# Substitutions in an antibody Fv against an SMI1/KNR4 family protein

Target, an SMI1/KNR4 family protein from Gammaproteobacteria (possibly a single domain): MFQNTFKPFSEDELPQGFNYPVKYLELSKNLKPLHSIPYFSWWFYDAVEPLDETMEIYFSLTGCKNLIVFARDGDWAACFDATDYSGDPKVLVYDLGNRENHYEKKILMNG

Starting Fv: VH: EVQLVESGGGLVQPGGSLKLSCAASGFKFSKASMNWVRQAPGKGLEWVARIRAEQDSYDTYYADSVKDRFTISRDDSKNTAYLQMNNLKTEDTAVYYCARGAGYSPYIILYWGQGTLVTVSS VL: QTVVTQEPSLTVSPGGTVTLTCGSSTGAVTTSDYANWVQQKPGQAPRGLIGSTNYRISGTPARFSGSLLGGKAALTLSGVQPEDEAEYYCLLINRDGSVFGGGTKLTVL

Predicted structure:
Amino acid sequence: MFQNTFKPFSEDELPQGFNYPVKYLELSKNLKPLHSIPYFSWWFYDAVEPLDETMEIYFSLTGCKNLIVFARDGDWAACFDATDYSGDPKVLVYDLGNRENHYEKKILMNG
Amino acid sequence: EVQLVESGGGLVQPGGSLKLSCAASGFKFSKASMNWVRQAPGKGLEWVARIRAEQDSYDTYYADSVKDRFTISRDDSKNTAYLQMNNLKTEDTAVYYCARGAGYSPYIILYWGQGTLVTVSS
Amino acid sequence: QTVVTQEPSLTVSPGGTVTLTCGSSTGAVTTSDYANWVQQKPGQAPRGLIGSTNYRISGTPARFSGSLLGGKAALTLSGVQPEDEAEYYCLLINRDGSVFGGGTKLTVL
Repeated sequence: MFQNTFKPFSEDELPQGFNYPVKYLELSKNLKPLHSIPYFSWWFYDAVEPLDETMEIYFSLTGCKNLIVFARDGDWAACFDATDYSGDPKVLVYDLGNRENHYEKKILMNG
Repeated sequence: EVQLVESGGGLVQPGGSLKLSCAASGFKFSKASMNWVRQAPGKGLEWVARIRAEQDSYDTYYADSVKDRFTISRDDSKNTAYLQMNNLKTEDTAVYYCARGAGYSPYIILYWGQGTLVTVSS
Repeated sequence: QTVVTQEPSLTVSPGGTVTLTCGSSTGAVTTSDYANWVQQKPGQAPRGLIGSTNYRISGTPARFSGSLLGGKAALTLSGVQPEDEAEYYCLLINRDGSVFGGGTKLTVL
């Protein structure tokens, strides 16, 4: 572990119309509720490069554009679909190390 | 800004040992894969080793030329990667660079240090 | 033991176009080889230019582009400048390791 907070990409970087889920923003300030989950191995992505550059990097790694990475587990990347404007965007999960046989899975944030 | 600073190079006799350090700043070091790359005088670049982040159980990978003699390691509390080099040979003489990937991915090598010289000579 | 092969040297006139290639002994280079292109000038540390086939790293001039071409990774320089005279290394990456090519010495005359 033992991430207690993380820094999302700033809201002024987000594509027009896209909003983070409220629970994601709450988690960014307090990850302690997740510490009790056994075998939870994901870390929440802490922004370093600007969002536009990060989206290009992940496009080059996955072949899929419009991804906003928010969590990693090794080579696995969980991403929001930046074109989902519902406020509870679809989650897409990619294996960054196996692009030709990648698994694209639509997972709701609540799942 | 991302910075990588190598140190610990020097002159060593064949069969000797040396430990290199790569001090890192400007990113969340504990989440990044780290690499060592070397360049013998007048020669090309050679990838040497990689160490994955804590989430990847610190998995390590080595070029065949250094396997069983070199050990890559890290201390996340010091933001530092290491290369322990044992049983050194004259062909290990090189400038050693540390390097880090973009987007916390090992698949785009973006940031390079300035290198530290290791000379293995009698 | 993967061998990555590059042209040993190429020459191009200022303003010209040149393409450097990067082949693999194990078969065609694909996007799953995550080709990186690294520039090195004499006496300097390497500098990353292109990652993951075609991603232009921040600060890389627009005249550099990456692609796959005929089963090889390719670095194309359009409108070559005198300061582009350097050695260019291809790096192929997979989960278990990485292999550099031998480098291409680009001469601008």

The site includes a hydrophobic patch at target Trp43, Tyr45 and Val48, bordered by the acidic Asp46 and Glu49. A helix presents Glu53, Glu56, Ile57, Ser60 and Leu61, and the surface continues across Arg72, Gly74, Asp75 and the stretch from Asp95 to Arg99. In the starting complex, VH Tyr104 lies on the hydrophobic patch, VH Ile108 and VL Tyr55 meet the helix, and VH Arg52, VH Tyr107 and VL Arg95 converge on Asp75.

Binder residues are marked VH or VL, and unmarked residues belong to the target. Numbering is sequential along each chain. All structures and binding outcomes here are computed, and none has been tested by experiment.

## 1. VH Tyr104Val

With VH Tyr104Val, predicted binding is reduced. The CDR-H3 tyrosine rests against Trp43, Tyr45 and Val48, while its backbone hydrogen-bonds to Arg72. The valine candidate cannot be placed reliably, so it is only an inference that a short, beta-branched side chain fits this loop poorly. The starting Fv remains the working design.

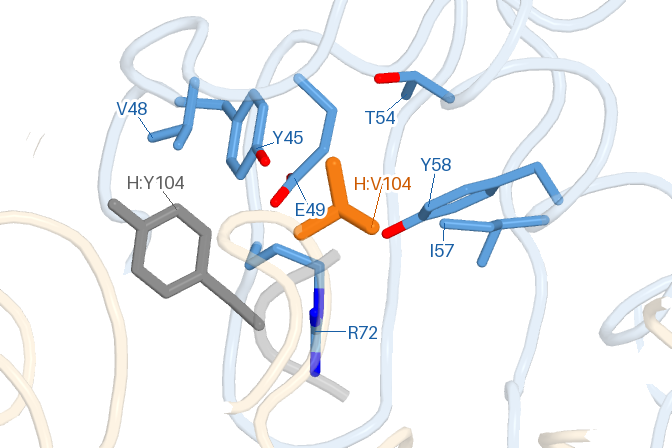
VH Tyr104Val, with the old side chain in gray, the new one in orange, and target residues including Tyr45, Val48 and Arg72 in blue. In every panel, a dashed line is a polar contact in that particular model; some don't hold up in repeat predictions, and the text doesn't count them.

## 2. VH Gln55Met and VL Tyr34His

Combining VH Gln55Met with VL Tyr34His improves predicted binding. In CDR-H2, methionine keeps glutamine's contact with Trp43 and also reaches Arg72. In CDR-L1, histidine gives up tyrosine's packing against Leu61 and hydrogen-bonds to the backbone of Leu96 and Gly97, in place of Leu96 and Arg99. Salt bridges also appear from VH Lys31 to Asp46 and from VH Asp56 to Arg72.

A flexible nonpolar chain plausibly suits the tryptophan, and a compact polar ring the exposed backbone, but their effects cannot be separated. Both substitutions enter the working design.

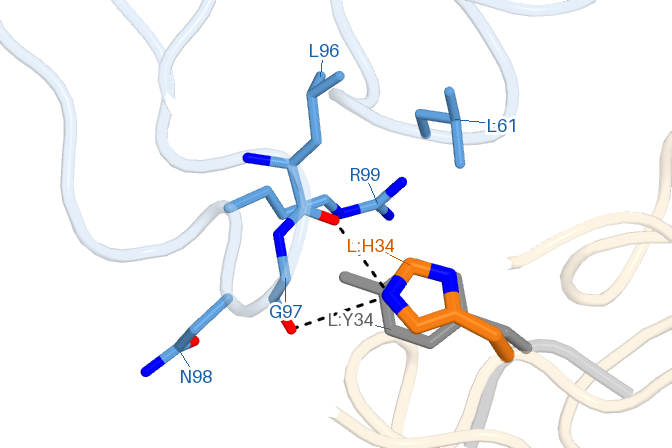
VL Tyr34His beside target Leu61, Leu96, Gly97 and Arg99.

## 3. VH Asp56Glu and VL Tyr55Asp

The candidate carrying VH Asp56Glu and VL Tyr55Asp is a much poorer predicted binder. Beforehand, VH Asp56 pairs with Arg72, and VL Tyr55 hydrogen-bonds to Glu53 while lying against Glu56 and Ile57. No trustworthy model of the new contacts emerges. A carboxylate facing the acidic helix could be repelled, though the longer acid in VH may also be responsible.

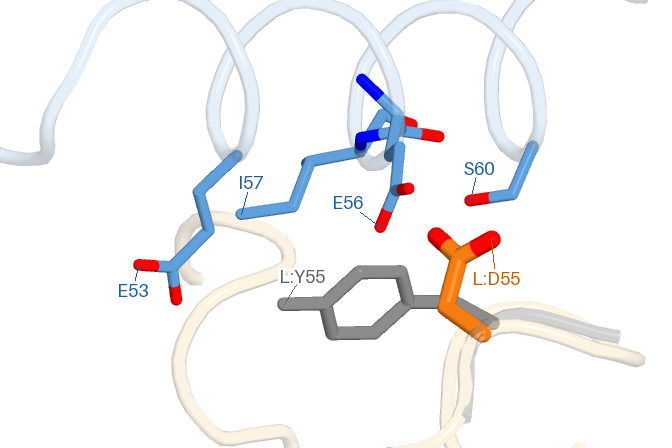
VL Tyr55Asp laid onto the earlier design's pose, near target Glu53, Glu56, Ile57 and Ser60.

## 4. VH Met55Phe and VH Ala102Arg

After VH Met55Phe and VH Ala102Arg, computed binding goes down sharply. The methionine sits against Trp43 and Arg72, whereas the alanine only grazes Ile57. Both replacements are bulkier, so crowding is a reasonable guess, but the pose is too uncertain to show it. Neither is kept.

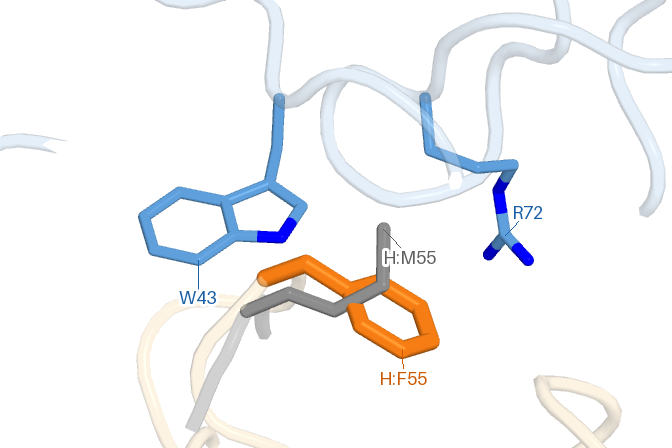
VH Met55Phe with target Trp43 and Arg72.

## 5. VH Tyr104Ala and VL Gly51Thr

VH Tyr104Ala together with VL Gly51Thr leaves predicted binding about unchanged. Alanine loses the tyrosine's packing against Tyr45 and Val48 and the bond to Arg72, but it touches Ile57 and its backbone hydrogen-bonds to Tyr45 and Tyr58. The framework threonine makes no lasting contact, where glycine brushed Ser60.

The ring at VH 104 is thus dispensable in this setting, perhaps because alanine lets the loop resettle in a way valine does not. The working design stays as it is.

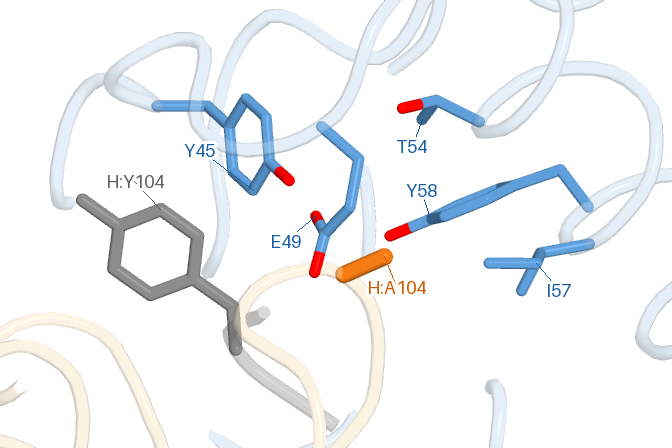
VH Tyr104Ala, with the old binder laid onto the new pose, near target Tyr45, Ile57 and Tyr58.

## 6. VH Lys28Thr and VH Gly103Tyr

With VH Lys28Thr and VH Gly103Tyr, computed binding goes up. The glycine offers a backbone hydrogen bond to Glu49, whereas tyrosine lays a side chain against both Val48 and Glu49. Threonine just reaches Val48, replacing a lysine that no longer has a stable contact.

The added packing may outweigh the loss of the salt bridge between VH Arg100 and Glu49, although this pair alone cannot assign the credit. Both substitutions are carried forward.

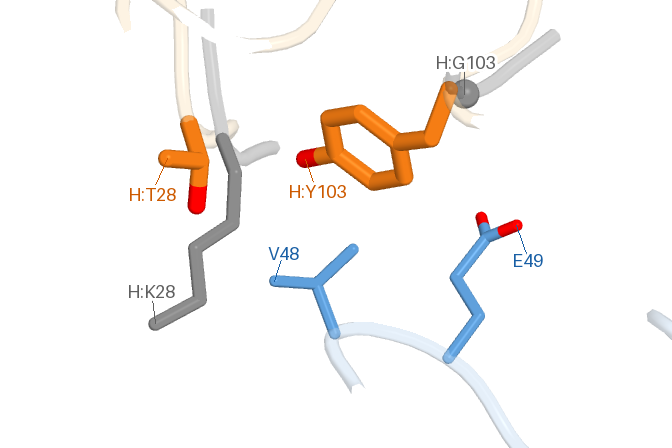
VH Gly103Tyr and VH Lys28Thr with target Val48 and Glu49.

## 7. VL Ser98Ala

VL Ser98Ala gives a better predicted binder. Neither residue at this CDR-L3 position holds a contact with the target, so direct interactions do not explain the gain. Elsewhere, VH Tyr107 gains packing against Leu61, VL Ser32 against Asn98 and VL His34 against Gly97, while some VH contacts with Trp43, Asp46 and Arg72 lapse. A subtle shift in how the loops sit is possible. The alanine joins the working design.

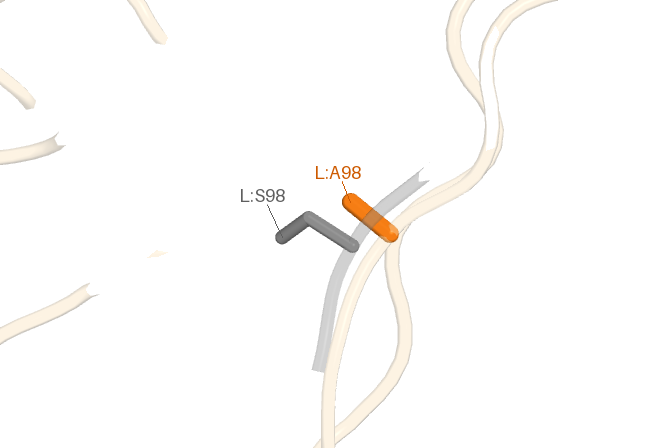
VL Ser98Ala, with no target residue near enough to draw.

## 8. VH Arg52Tyr and VL Ser32Asn

Pairing VH Arg52Tyr with VL Ser32Asn greatly reduces predicted binding. The arginine forms a salt bridge with Asp75 despite lying near the like-charged Arg72, and tyrosine finds no steady partner. VL Arg95 also loses its bridge to Asp95. Asparagine retains serine's contacts with Asn98 and adds hydrogen bonds to Glu100 and the Arg99 backbone. Lost charge pairing looks the likelier cause, and the pair is dropped.

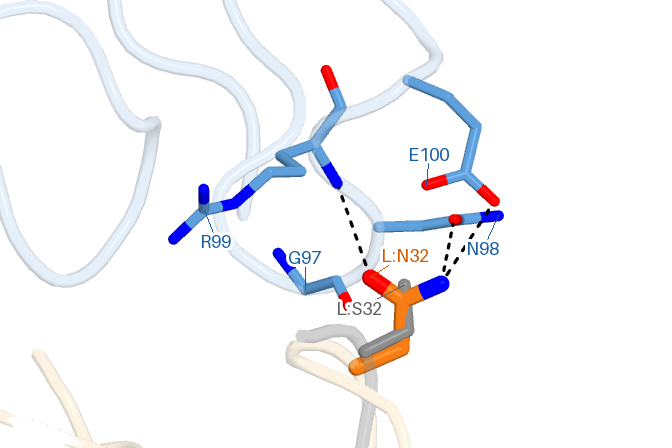
VL Ser32Asn beside target Gly97, Asn98, Arg99 and Glu100.

## 9. VL Ser32Thr

VL Ser32Thr makes no appreciable difference to computed binding. Both side chains touch Asn98 and hydrogen-bond to it, suggesting that the hydroxyl does the same job and the extra methyl adds little. Serine stays.

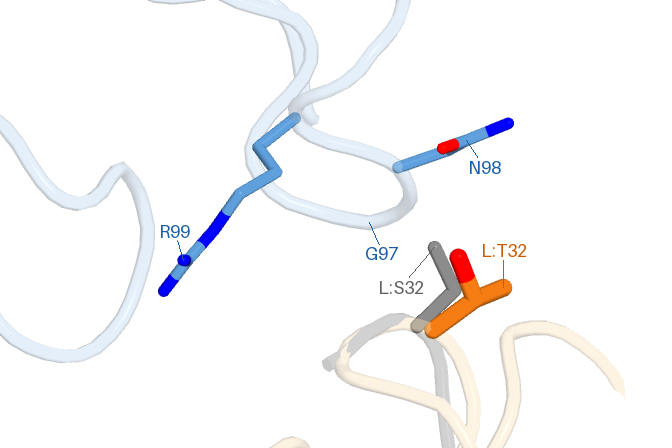
VL Ser32Thr near target Gly97, Asn98 and Arg99.

## 10. VL Ser52Thr

With VL Ser52Thr, predicted binding holds level. Threonine settles against Ser60 and Leu61, which serine only skims. However, VH Tyr107 loses its packing against Leu96, as does VH Ile108 against Ile57, so gains and losses may cancel. The substitution is not adopted.

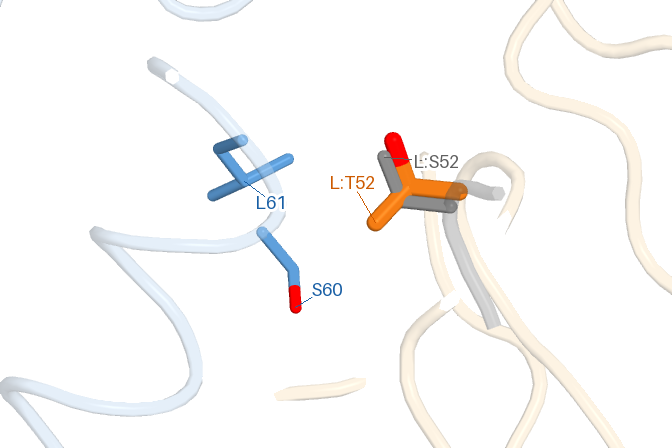
VL Ser52Thr with target Ser60 and Leu61.

## 11. VH Lys31Glu and VH Tyr104Phe

VH Lys31Glu and VH Tyr104Phe together make a far poorer predicted binder. Glutamate still touches Val48, as lysine does, but brings a negative charge close to Asp46. Phenylalanine keeps Tyr45 and the backbone bond to Arg72, trading Trp43 for Thr54 and Tyr58. VH Tyr107 and VH Ile108 lose their contacts with Leu61 and Ile57, respectively. Repulsion, a displaced CDR-H3 or both could account for the drop, and neither change is retained.

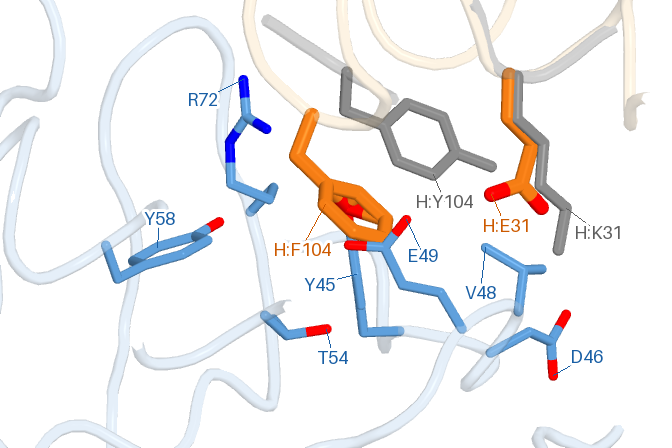
VH Tyr104Phe and VH Lys31Glu among target Tyr45, Asp46, Val48, Thr54, Tyr58 and Arg72.

## 12. VL Gly51Lys

VL Gly51Lys sends computed binding steeply down. The glycine has no stable contact, and lysine gains a salt bridge with Glu56. Yet the same CDR-H3 contacts with Leu61 and Ile57 disappear, along with the bond from VL His34 to the Leu96 backbone. Since threonine is tolerated here in candidate 5, the long, charged lysine may disturb neighbouring loops at a cost that its salt bridge cannot repay.

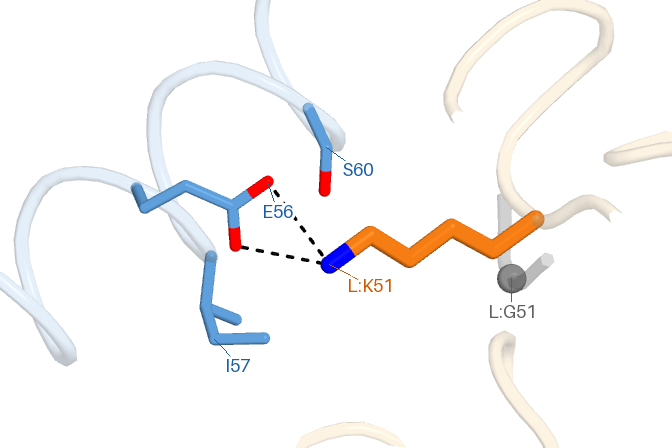
VL Gly51Lys near target Glu56, Ile57 and Ser60.

## 13. VL Ser32Asn

On its own, VL Ser32Asn leaves predicted binding essentially unchanged. It keeps the packing against Asn98 and exchanges the hydrogen bond to that residue for bonds to Glu100 and the Arg99 backbone. Such polar bonds may gain little because they compete with water. This result points to VH Arg52Tyr as the main liability in candidate 8. The working design keeps serine.

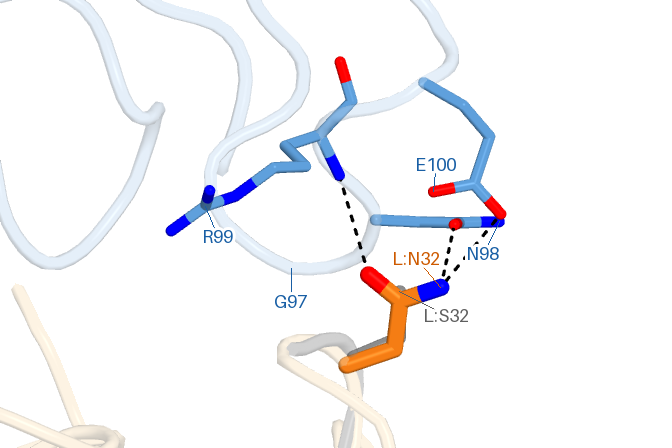
VL Ser32Asn with the target stretch from Gly97 to Glu100.

## 14. VH Asp56Gly

With VH Asp56Gly, predicted binding is strongly reduced. In the working design, the aspartate makes only glancing contact with Trp43 and Gly74, and glycine makes none that persists. So small a loss does not explain the outcome. Glycine may loosen CDR-H2, or the acid may help offset the positive charges of VH Arg52 and target Arg72.

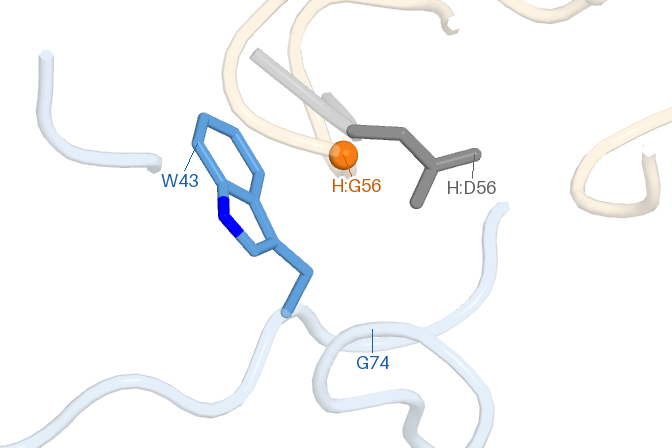
VH Asp56Gly beside target Trp43 and Gly74.

## 15. VH Tyr104Gln and VL Tyr55Asn

Computed binding goes down with VH Tyr104Gln and VL Tyr55Asn. Glutamine leaves the tyrosine's partners Trp43, Tyr45 and Arg72 to lie against Glu49, Thr54 and Ile57, with hydrogen bonds to Thr54 and Tyr58. In VL, asparagine keeps Ile57 but no longer covers Glu56. Because VH 104 can lose its ring in candidate 5, reduced coverage of the helix is a plausible contributor, though it is not isolated. Both tyrosines stay.

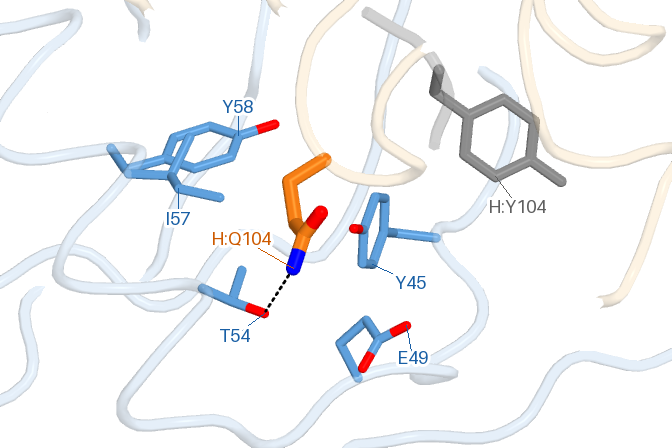
VH Tyr104Gln, with the old binder laid onto the new pose, near target Tyr45, Glu49, Thr54, Ile57 and Tyr58.

## 16. VH Tyr103Val

VH Tyr103Val yields a poorer predicted binder. Valine touches Val48 and Glu49 just as tyrosine does, so the identity of the partners does not explain the difference. The broad ring probably covers them more fully, which would also fit the improvement over glycine in candidate 6.

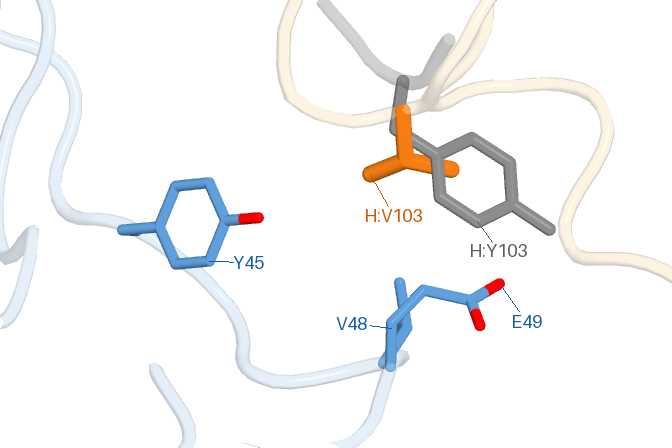
VH Tyr103Val with target Tyr45, Val48 and Glu49.

## The final design

The best design is candidate 7: VH: EVQLVESGGGLVQPGGSLKLSCAASGFTFSKASMNWVRQAPGKGLEWVARIRAEMDSYDTYYADSVKDRFTISRDDSKNTAYLQMNNLKTEDTAVYYCARGAYYSPYIILYWGQGTLVTVSS VL: QTVVTQEPSLTVSPGGTVTLTCGSSTGAVTTSDHANWVQQKPGQAPRGLIGSTNYRISGTPARFSGSLLGGKAALTLSGVQPEDEAEYYCLLINRDGAVFGGGTKLTVL

It carries VH Lys28Thr, VH Gln55Met, VH Gly103Tyr, VL Tyr34His and VL Ser98Ala. Its predicted binding is far better than that of the starting Fv, and its interface is modelled with confidence.

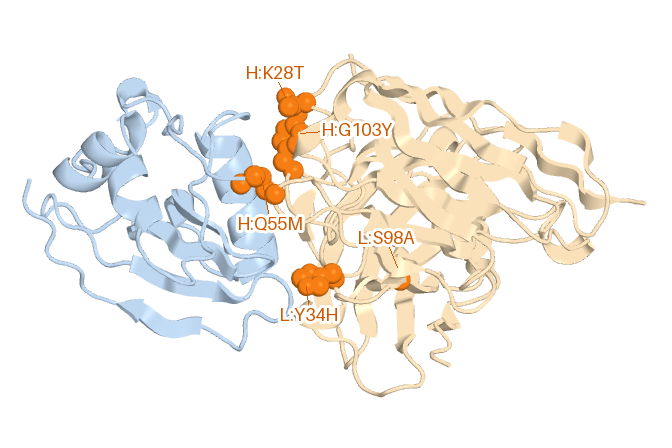
The whole final complex, with the target in pale blue, the binder in pale orange, and side chains that differ from the start as orange spheres.

## What this target wants from a binder

The predictions favor broad packing over Trp43, Tyr45 and Val48, supplied by VH Met55, VH Tyr103 and VH Tyr104. Tyrosine outperforms valine at both CDR-H3 positions, although alanine at VH 104 is tolerated in one pairing. Along the helix, the favored design places aromatic or aliphatic side chains, VH Tyr107, VH Ile108 and VL Tyr55, over Ile57 and Leu61.

Around Asp75 and Asp95, the models favor positive partners in VH Arg52 and VL Arg95, with aspartate retained at VH 56. The loop from Leu96 to Arg99 suits compact hydrogen-bonding residues: histidine serves at VL 34, and serine, threonine and asparagine do about equally well at VL 32. Alanine is preferred to serine at VL 98, apparently for indirect reasons.

The predictions argue against glycine at VH 56, lysine at VL 51 and tyrosine at VH 52. With less certainty, since the changes come in pairs, they also disfavor acids facing Asp46 or the helix glutamates, and added bulk at VH 55 and VH 102. An extra salt bridge or hydrogen bond is not enough to raise predicted binding, especially when it comes at the expense of CDR-H3 packing on the helix.